Mutating an antibody against a Parabacteroides DUF4248 protein

The surface this antibody Fv covered was a mix of helix and loop, with tryptophans and prolines lying among charged side chains. It belonged to a DUF4248 domain-containing protein from Parabacteroides. All structures and binding outcomes here were predicted by computer, not measured.

The target sequence: MEDKKTQLSPWGRAYGVTEFAQLYFPGHTPVIAYKRMWEWIRTSRGLKAKLEAAGWMKFQKLYTPKQVGVLIEHLGEP

The starting antibody, numbered sequentially along each chain: VH: QVQLVQSGAEVKKPGSSVKVSCKASGGISEELNPHWVRQAPGQGLEWIGRILAIFDETNYNQKFKGRATITADKSTSTAYMELSSLRSEDTAVYYCARFLNTGGRYSFYWGQGTLVTVSS VL: QIQLTQSPSSLSASVGDRVTITCSASSSVYYLYWYQQKPGKAPKAWIYYGSTLASGVPSRFSGSGSGTDYTLTISSLQPEDFATYYCQQSNGGRWTFGGGTKVEIK

A model of the two together, with the target as the first chain:
Amino acid sequence: MEDKKTQLSPWGRAYGVTEFAQLYFPGHTPVIAYKRMWEWIRTSRGLKAKLEAAGWMKFQKLYTPKQVGVLIEHLGEP
Amino acid sequence: QVQLVQSGAEVKKPGSSVKVSCKASGGISEELNPHWVRQAPGQGLEWIGRILAIFDETNYNQKFKGRATITADKSTSTAYMELSSLRSEDTAVYYCARFLNTGGRYSFYWGQGTLVTVSS
Amino acid sequence: QIQLTQSPSSLSASVGDRVTITCSASSSVYYLYWYQQKPGKAPKAWIYYGSTLASGVPSRFSGSGSGTDYTLTISSLQPEDFATYYCQQSNGGRWTFGGGTKVEIK
């Protein structure tokens, strides 16, 4: 059997932007966690562009499953 | 193919320090976010800590309170773990490990391990 | 912090046997992994997210479970499967390992 897909992956759903950020920064308030996530996205080479290609728009309250996949691929697992 | 290559085995005296390196090769990675894990002879795996290099933010297992220091040098794609005030029970193989996603496949990559022996 | 309890700590089995290993968490986890480790080698990721086999892992391995209770099963044990198996979880960048289960030849 080959590792073809992730059947029970937690990254196959949408996340609230603050919900997702707190996975990486659980010691912070939702607002601070999101600010850190945004800083990471903005300063990581190519990440913002990849998110935009996945349909991201400024002031979104959710990351779509596609956008979550981009974030996990680029930033690694929380 | 990504590889994590660790520094060589070390023999140390009690009370001294050791610094183990872990170099990523086979790709450019801006995110040096390794975890460090050790395994004493005949024992299980024990998490030491991790770093998020972009924020210079570390988390440590409380067991290593004040003794472990994890750092990263992005220019050389190298992470370091330093353990001070060594005791005989710190004799273990020390591993670095990273989660990587390449082409939609998720993998944990582990270094080959570094044996640190603490003896008089 | 989340604690993982593996059972049994060791077992002896013959080639062809069905082997079951459990991992019980002190509270619900999202990111449970299984590793295989052979003596003198680094652990290898074996099962992701409780049930997804890593690349190259034979289909005789399976994982199941959710929340607090997870199981690794080998349907027909082979000589190359004699190893120590660890479960591991991640929560906010912090890792916890189970104590391991050593699978030995009978």

At the start, VH gathered around the target's W40 and formed salt bridges with its R36 and R45. VL covered the target's P10 and W11, and hydrogen-bonded to E77 and P78 at its C-terminus. Each step mutated the reference, meaning the best design so far.

Step 1 combined VH L52->I and VH T102->S. The leucine had rested on target W40, while the threonine had no lasting contact. The predicted hold on the target was essentially unchanged, and neither mutation was kept. VH I52 touched target F25 as well as W40, and VH S102 only grazed target E73. Both swaps probably preserved the chemistry too closely to matter.

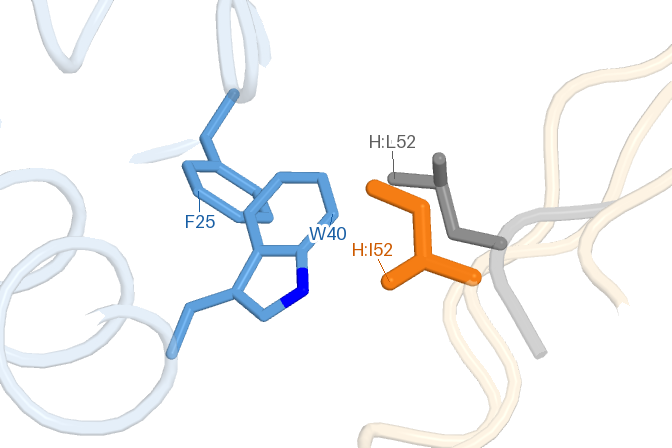
VH L52->I beside target F25 and W40, with the old side chain gray, the new one orange and target residues blue. Throughout, dashed lines are the polar contacts of just the one model drawn; only those that persist from model to model count as bonds in the text.

Step 2 paired VH F55->D with VL Y49->L. The phenylalanine had lain against target F25, R36 and W40; the tyrosine had covered target S9 and P10 and hydrogen-bonded to W11. With these applied, predicted binding was reduced, and the reference stood. The variant could not be placed reliably on the target, so blaming the lost aromatic surface is only a guess.

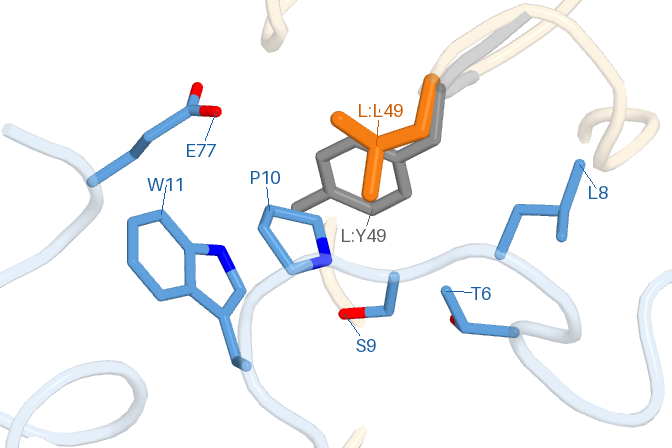
VL Y49->L, laid onto the earlier pose, near target S9, P10 and W11.

Step 3 made VH I54->V and VH F55->N. The isoleucine had touched target W40 and T43, next to the phenylalanine on F25, R36 and W40. The outcome was a large gain in predicted binding, and this became the reference.

The antibody shifted. VH V54 met target S44 and H74 and made a backbone-to-backbone hydrogen bond with R45, while VH N55 bonded to target S44. VH N33 gained a bond to the target's H74 backbone, VH E31 lost its bond to target S44, and VH E57 traded its salt bridge with target R36 for contact with W40. Smaller side chains may have allowed the loop to settle differently, though neither mutation was tested alone.

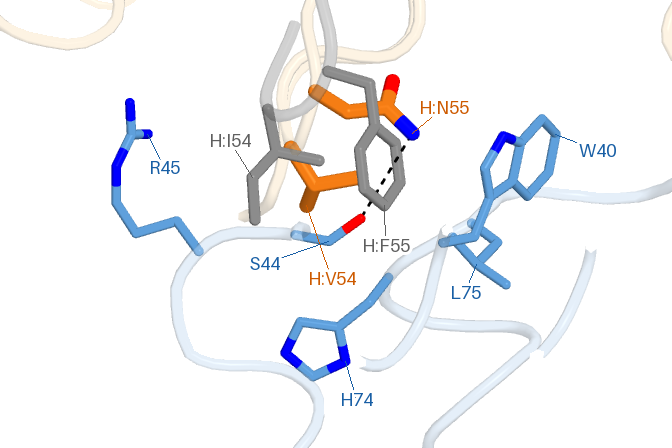
VH I54->V and F55->N near target S44, R45 and H74, with the old binder laid onto the new pose.

Step 4 introduced VH L52->V and VH E57->F. The leucine had been touching target W40 and L75, and the glutamate both leaned on and hydrogen-bonded to W40. The modelled hold tightened greatly, and both mutations were carried forward. VH V52 kept the same partners, VH F57 lay against target W40, and VL Y30 gained contacts with target W11 and R13. An aromatic ring plausibly suited the tryptophan better than a carboxylate, although the smaller valine may also have helped.

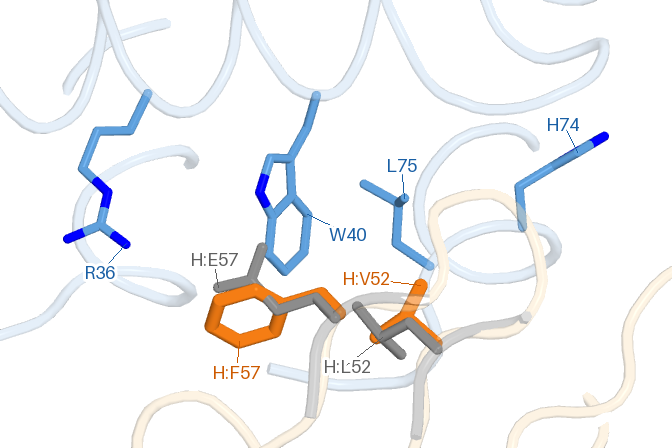
VH L52->V and E57->F beside target W40 and L75.

Step 5 tried VH N55->R and VL Y49->N. The asparagine had bonded to target S44; the tyrosine had covered target S9, P10 and E77, bonding to the last. Computed binding was sharply reduced, and both were dropped. VH R55 reached target W40, T43 and S44, but VL N49 retained only target P10. The pose moved and the backbone bond to target R45 disappeared, suggesting disruption across both chains.

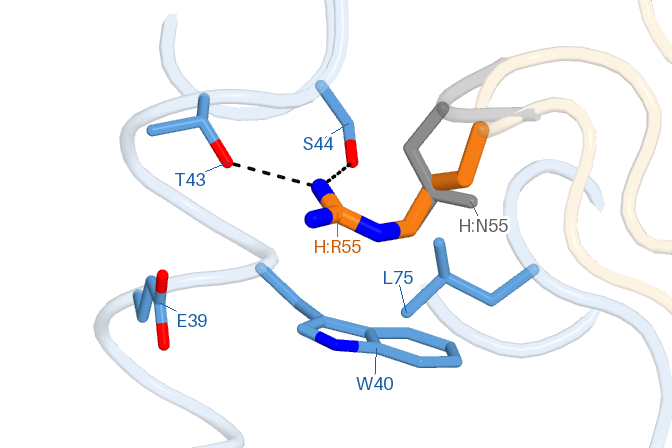
VH N55->R near target W40, T43 and S44.

Step 6 brought VH F108->Y and VL Y31->L. The phenylalanine had no stable partner, while the tyrosine had touched target W11 and bonded to E77 and the P78 backbone. The result was a gain in predicted binding, giving a new reference. VH Y108 hydrogen-bonded to target E77, VL L31 sat against target W11 and P78, and VH F99 picked up target I72. The added hydroxyl may have taken over bonding to the glutamate, leaving leucine a suitably nonpolar patch.

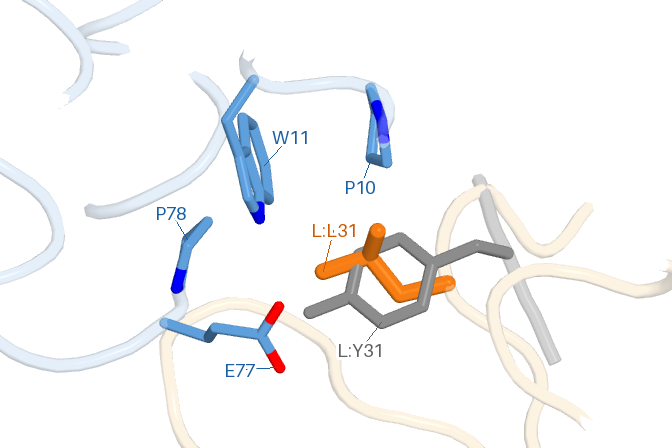
VL Y31->L beside target W11, E77 and P78.

Step 7 tested VH Y106->K and VL S90->I. The tyrosine had leaned on target E73, and the serine had bonded to the target's P78 backbone. The predicted hold loosened, so the reference stayed. VH K106 lay on target W11 and I72, and VL I90 on target E77. Placing a charge by nonpolar residues, or a hydrocarbon where a hydroxyl had bonded, could explain the loss.

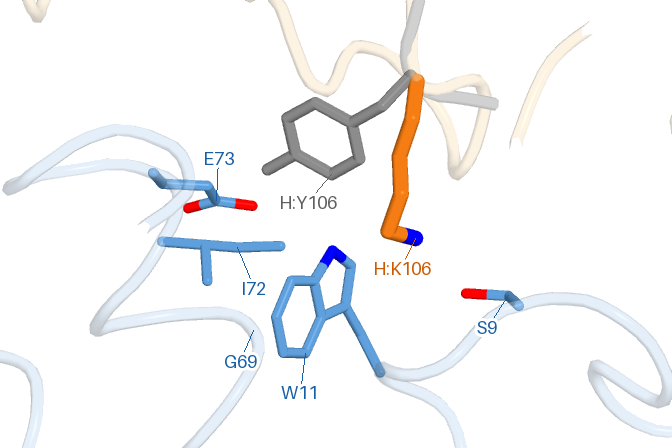
VH Y106->K near target W11, I72 and E73.

Step 8 combined VH S29->D and VL G92->A. The serine had no regular contact, and the glycine shared a backbone hydrogen bond with target L23. Expected binding was maintained, and neither was adopted. VH D29 remained unengaged, while VL A92 touched target Y24 and P26. VL N91 lost its own contact with that proline, perhaps making an even trade.

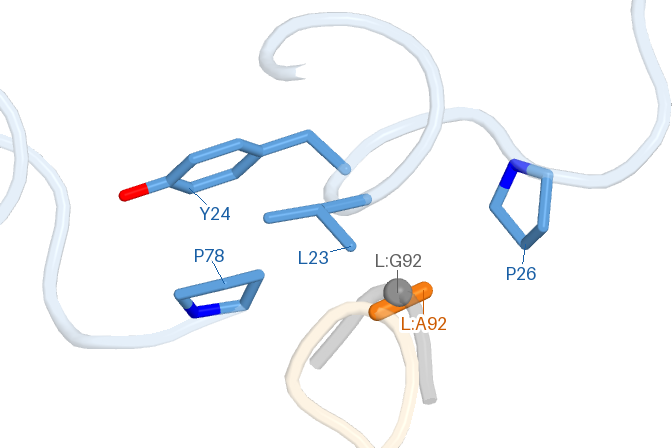
VL G92->A beside target L23, Y24 and P26.

Step 9 made VL Y49->G and VL G92->L. The tyrosine had spanned target S9, P10 and E77, bonding to W11 and E77; the glycine had bonded to target L23. The outcome was a large loss of predicted binding, and the pair was discarded. VL G49 made no lasting contact, and VL L92 touched target P26. Removing a ring that supplied both packing and hydrogen bonds was probably costly, though the leucine may have contributed.

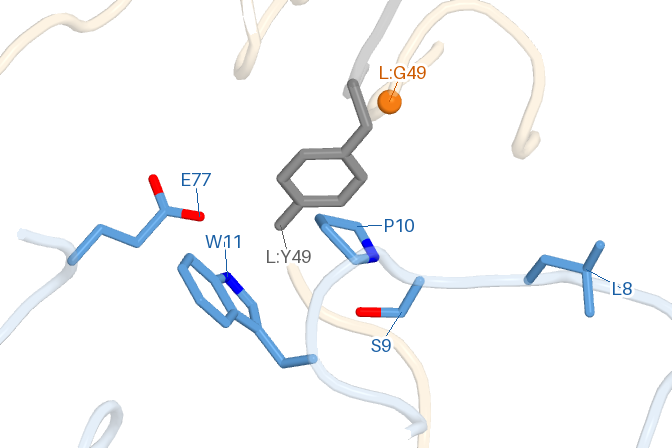
VL Y49->G near target S9, P10, W11 and E77.

Step 10 paired VH S29->G with VL G93->A. The serine had no steady partner, and the glycine only brushed target E77 and P78. The modelled hold stayed about the same, leaving the reference in place. VH G29 found no partner either, and VL A93 rested on target P78. Both positions seemed peripheral.

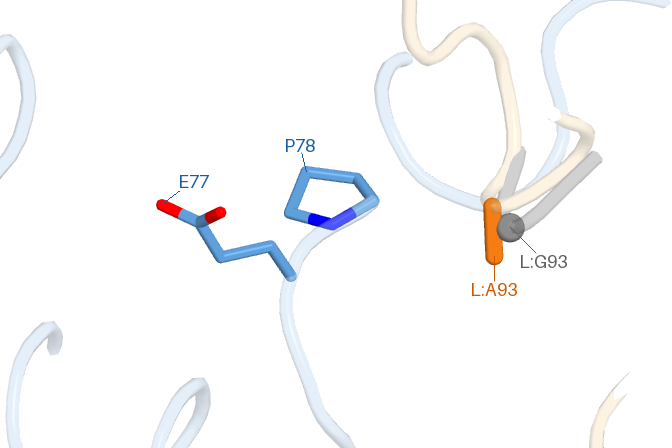
VL G93->A beside target E77 and P78.

Step 11 introduced VH N55->F and VL L53->Y, replacing residues that had bonded to target S44 and touched target K5, respectively. Predicted binding was reduced, and neither was kept. VH F55 spread over target W40, T43, S44 and L75, but VH V54 lost its contacts with target S44 and R45. VL Y53 merely skimmed target K5 and T6. The phenylalanine may have gained its contacts at its neighbour's expense.

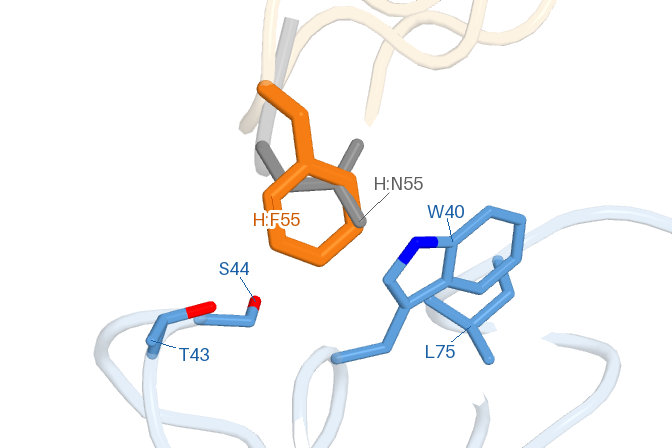
VH N55->F near target W40, T43, S44 and L75.

Step 12 tried VH E31->Y and VL G93->M. The glutamate had rested on target H74, while the glycine hardly reached target E77 and P78. The result was no real change in computed binding, and the reference remained. VH Y31 touched target E73 and bonded to H74; VL M93 reached target Y24, W40 and P78. Contacts lost with target Q7 and P26 may have offset these additions.

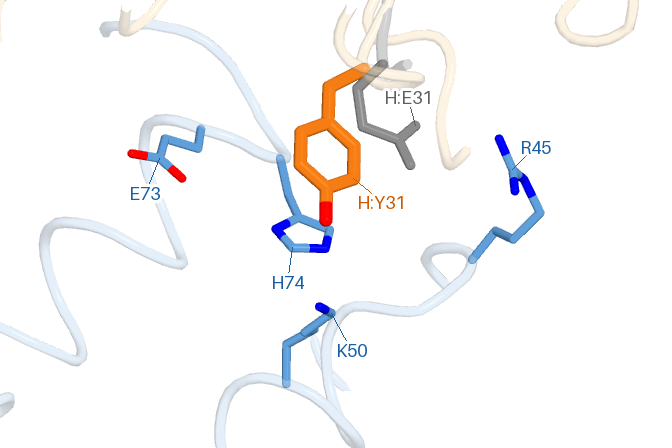
VH E31->Y beside target E73 and H74.

Step 13 tested VH V52->Y and VH Y108->R. The valine had sat against target W40 and L75, and the tyrosine had bonded to target E77. The predicted hold weakened, and both were set aside. Yet VH Y52 kept the valine's partners and added target Y24, while VH R108 formed a salt bridge with target E77. The contacts did not explain the loss.

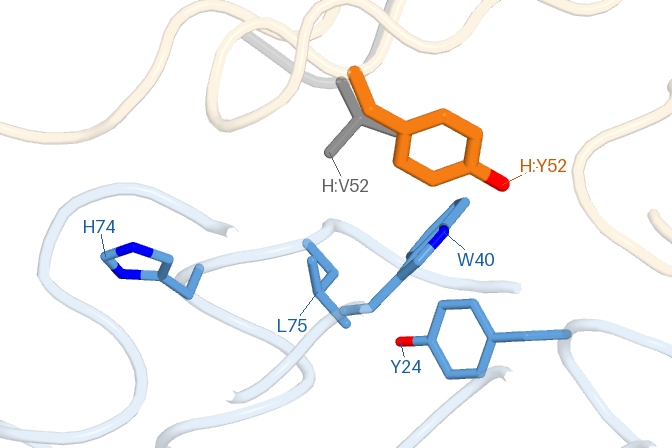
VH V52->Y near target Y24, W40 and L75.

Step 14 combined VL T52->N and VL G92->L. The threonine had touched target Q7, and the glycine had bonded to target L23. Modelled binding was reduced, so the reference stood. VL N52 bonded to the target's L8 backbone, and VL L92 met target Y24, P26 and P78. However, VL Y30 lost target P10 and Y15, hinting that the added bulk disturbed a nearby loop.

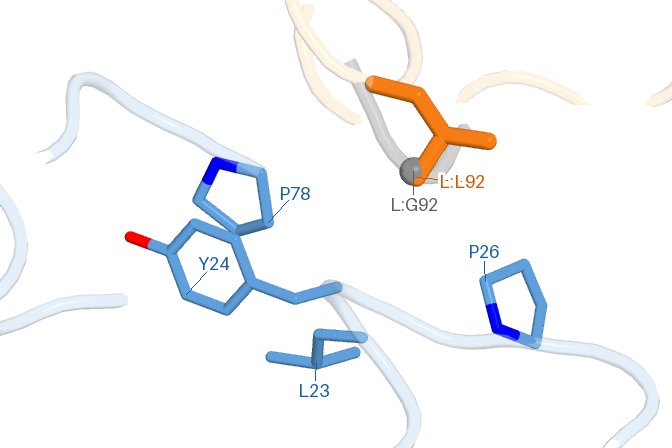
VL G92->L beside target L23, Y24, P26 and P78.

Step 15 made VH E31->R and VL T52->S, where the old residues had touched target H74 and Q7, respectively. The outcome was no real change in predicted binding, and neither was retained. VH R31 still lay on target H74, while VL S52 grazed target Q7 and L8. The tolerated reversal suggested that charge mattered little at VH 31.

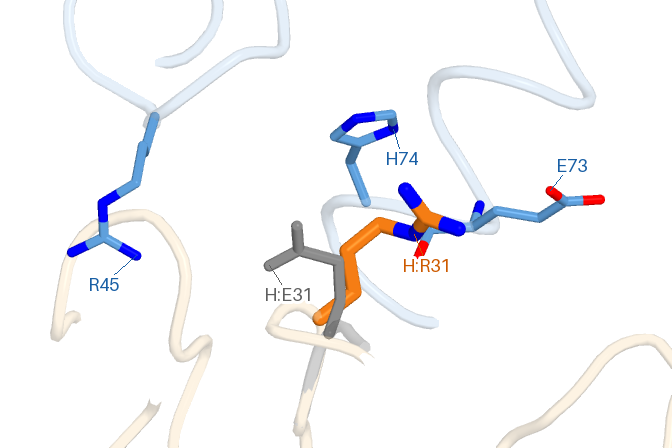
VH E31->R near target R45, E73 and H74.

Step 16 paired VH V54->F with VH N55->L. The valine had touched target S44 and H74 and bonded to the R45 backbone; the asparagine had bonded to target S44. The expected hold was about the same, and the reference stayed. VH F54 rested on target R45 and H74, and VH L55 on target W40 and S44. This packing, with new bonds from VH N33 and R50 to the target backbone, may have compensated for the lost hydrogen bonds.

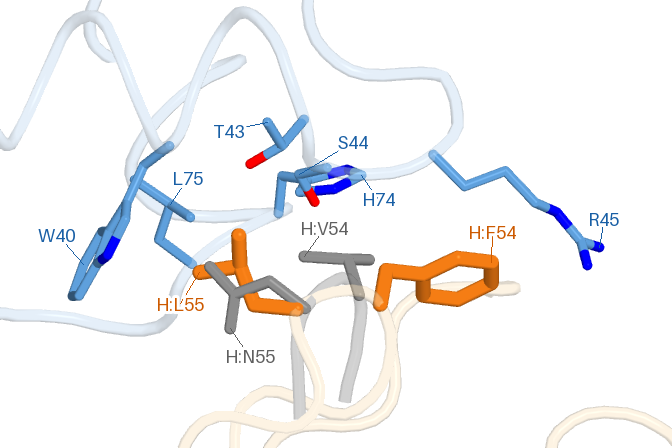
VH V54->F and N55->L near target W40, S44, R45 and H74.

The best design overall came from step 6 and was predicted to bind far better than the start. It carried VH L52->V, I54->V, F55->N, E57->F and F108->Y, plus VL Y31->L.

Its sequence: VH: QVQLVQSGAEVKKPGSSVKVSCKASGGISEELNPHWVRQAPGQGLEWIGRIVAVNDFTNYNQKFKGRATITADKSTSTAYMELSSLRSEDTAVYYCARFLNTGGRYSYYWGQGTLVTVSS VL: QIQLTQSPSSLSASVGDRVTITCSASSSVYLLYWYQQKPGKAPKAWIYYGSTLASGVPSRFSGSGSGTDYTLTISSLQPEDFATYYCQQSNGGRWTFGGGTKVEIK

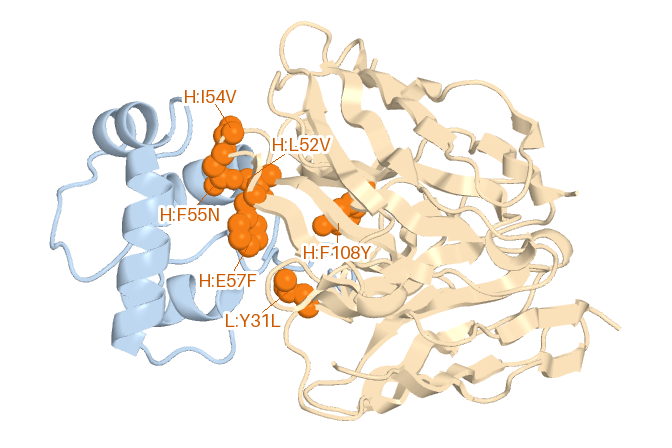
The final complex, with the target pale blue, the binder pale orange and side chains that differ from the start as orange spheres.

Mutations came in pairs, so preferences at single positions remain inferences. On the target's W40, S44, H74 and L75 patch, the predictions favored compact valines at VH 52 and 54, asparagine at VH 55 and an aromatic ring at VH 57. Phenylalanine at VH 54 together with leucine at VH 55 did about as well. Around target E77 they favored neutral hydrogen-bond donors, namely VH Y108, VL Y33 and VL Y49. Target W11 and P78 suited the nonpolar VL L31, supported by VL Y30 on the tryptophan and VL S90 on the proline's backbone.

The predictions argued most consistently against replacing VL Y49, since every pair that did so fared worse. They also disfavored pairs that put leucine at VL 92 or a positive charge at VH 55, 106 or 108. VH 29, VH 31 and VL 93 tolerated change without predicted benefit, even where a larger side chain touched more of the target.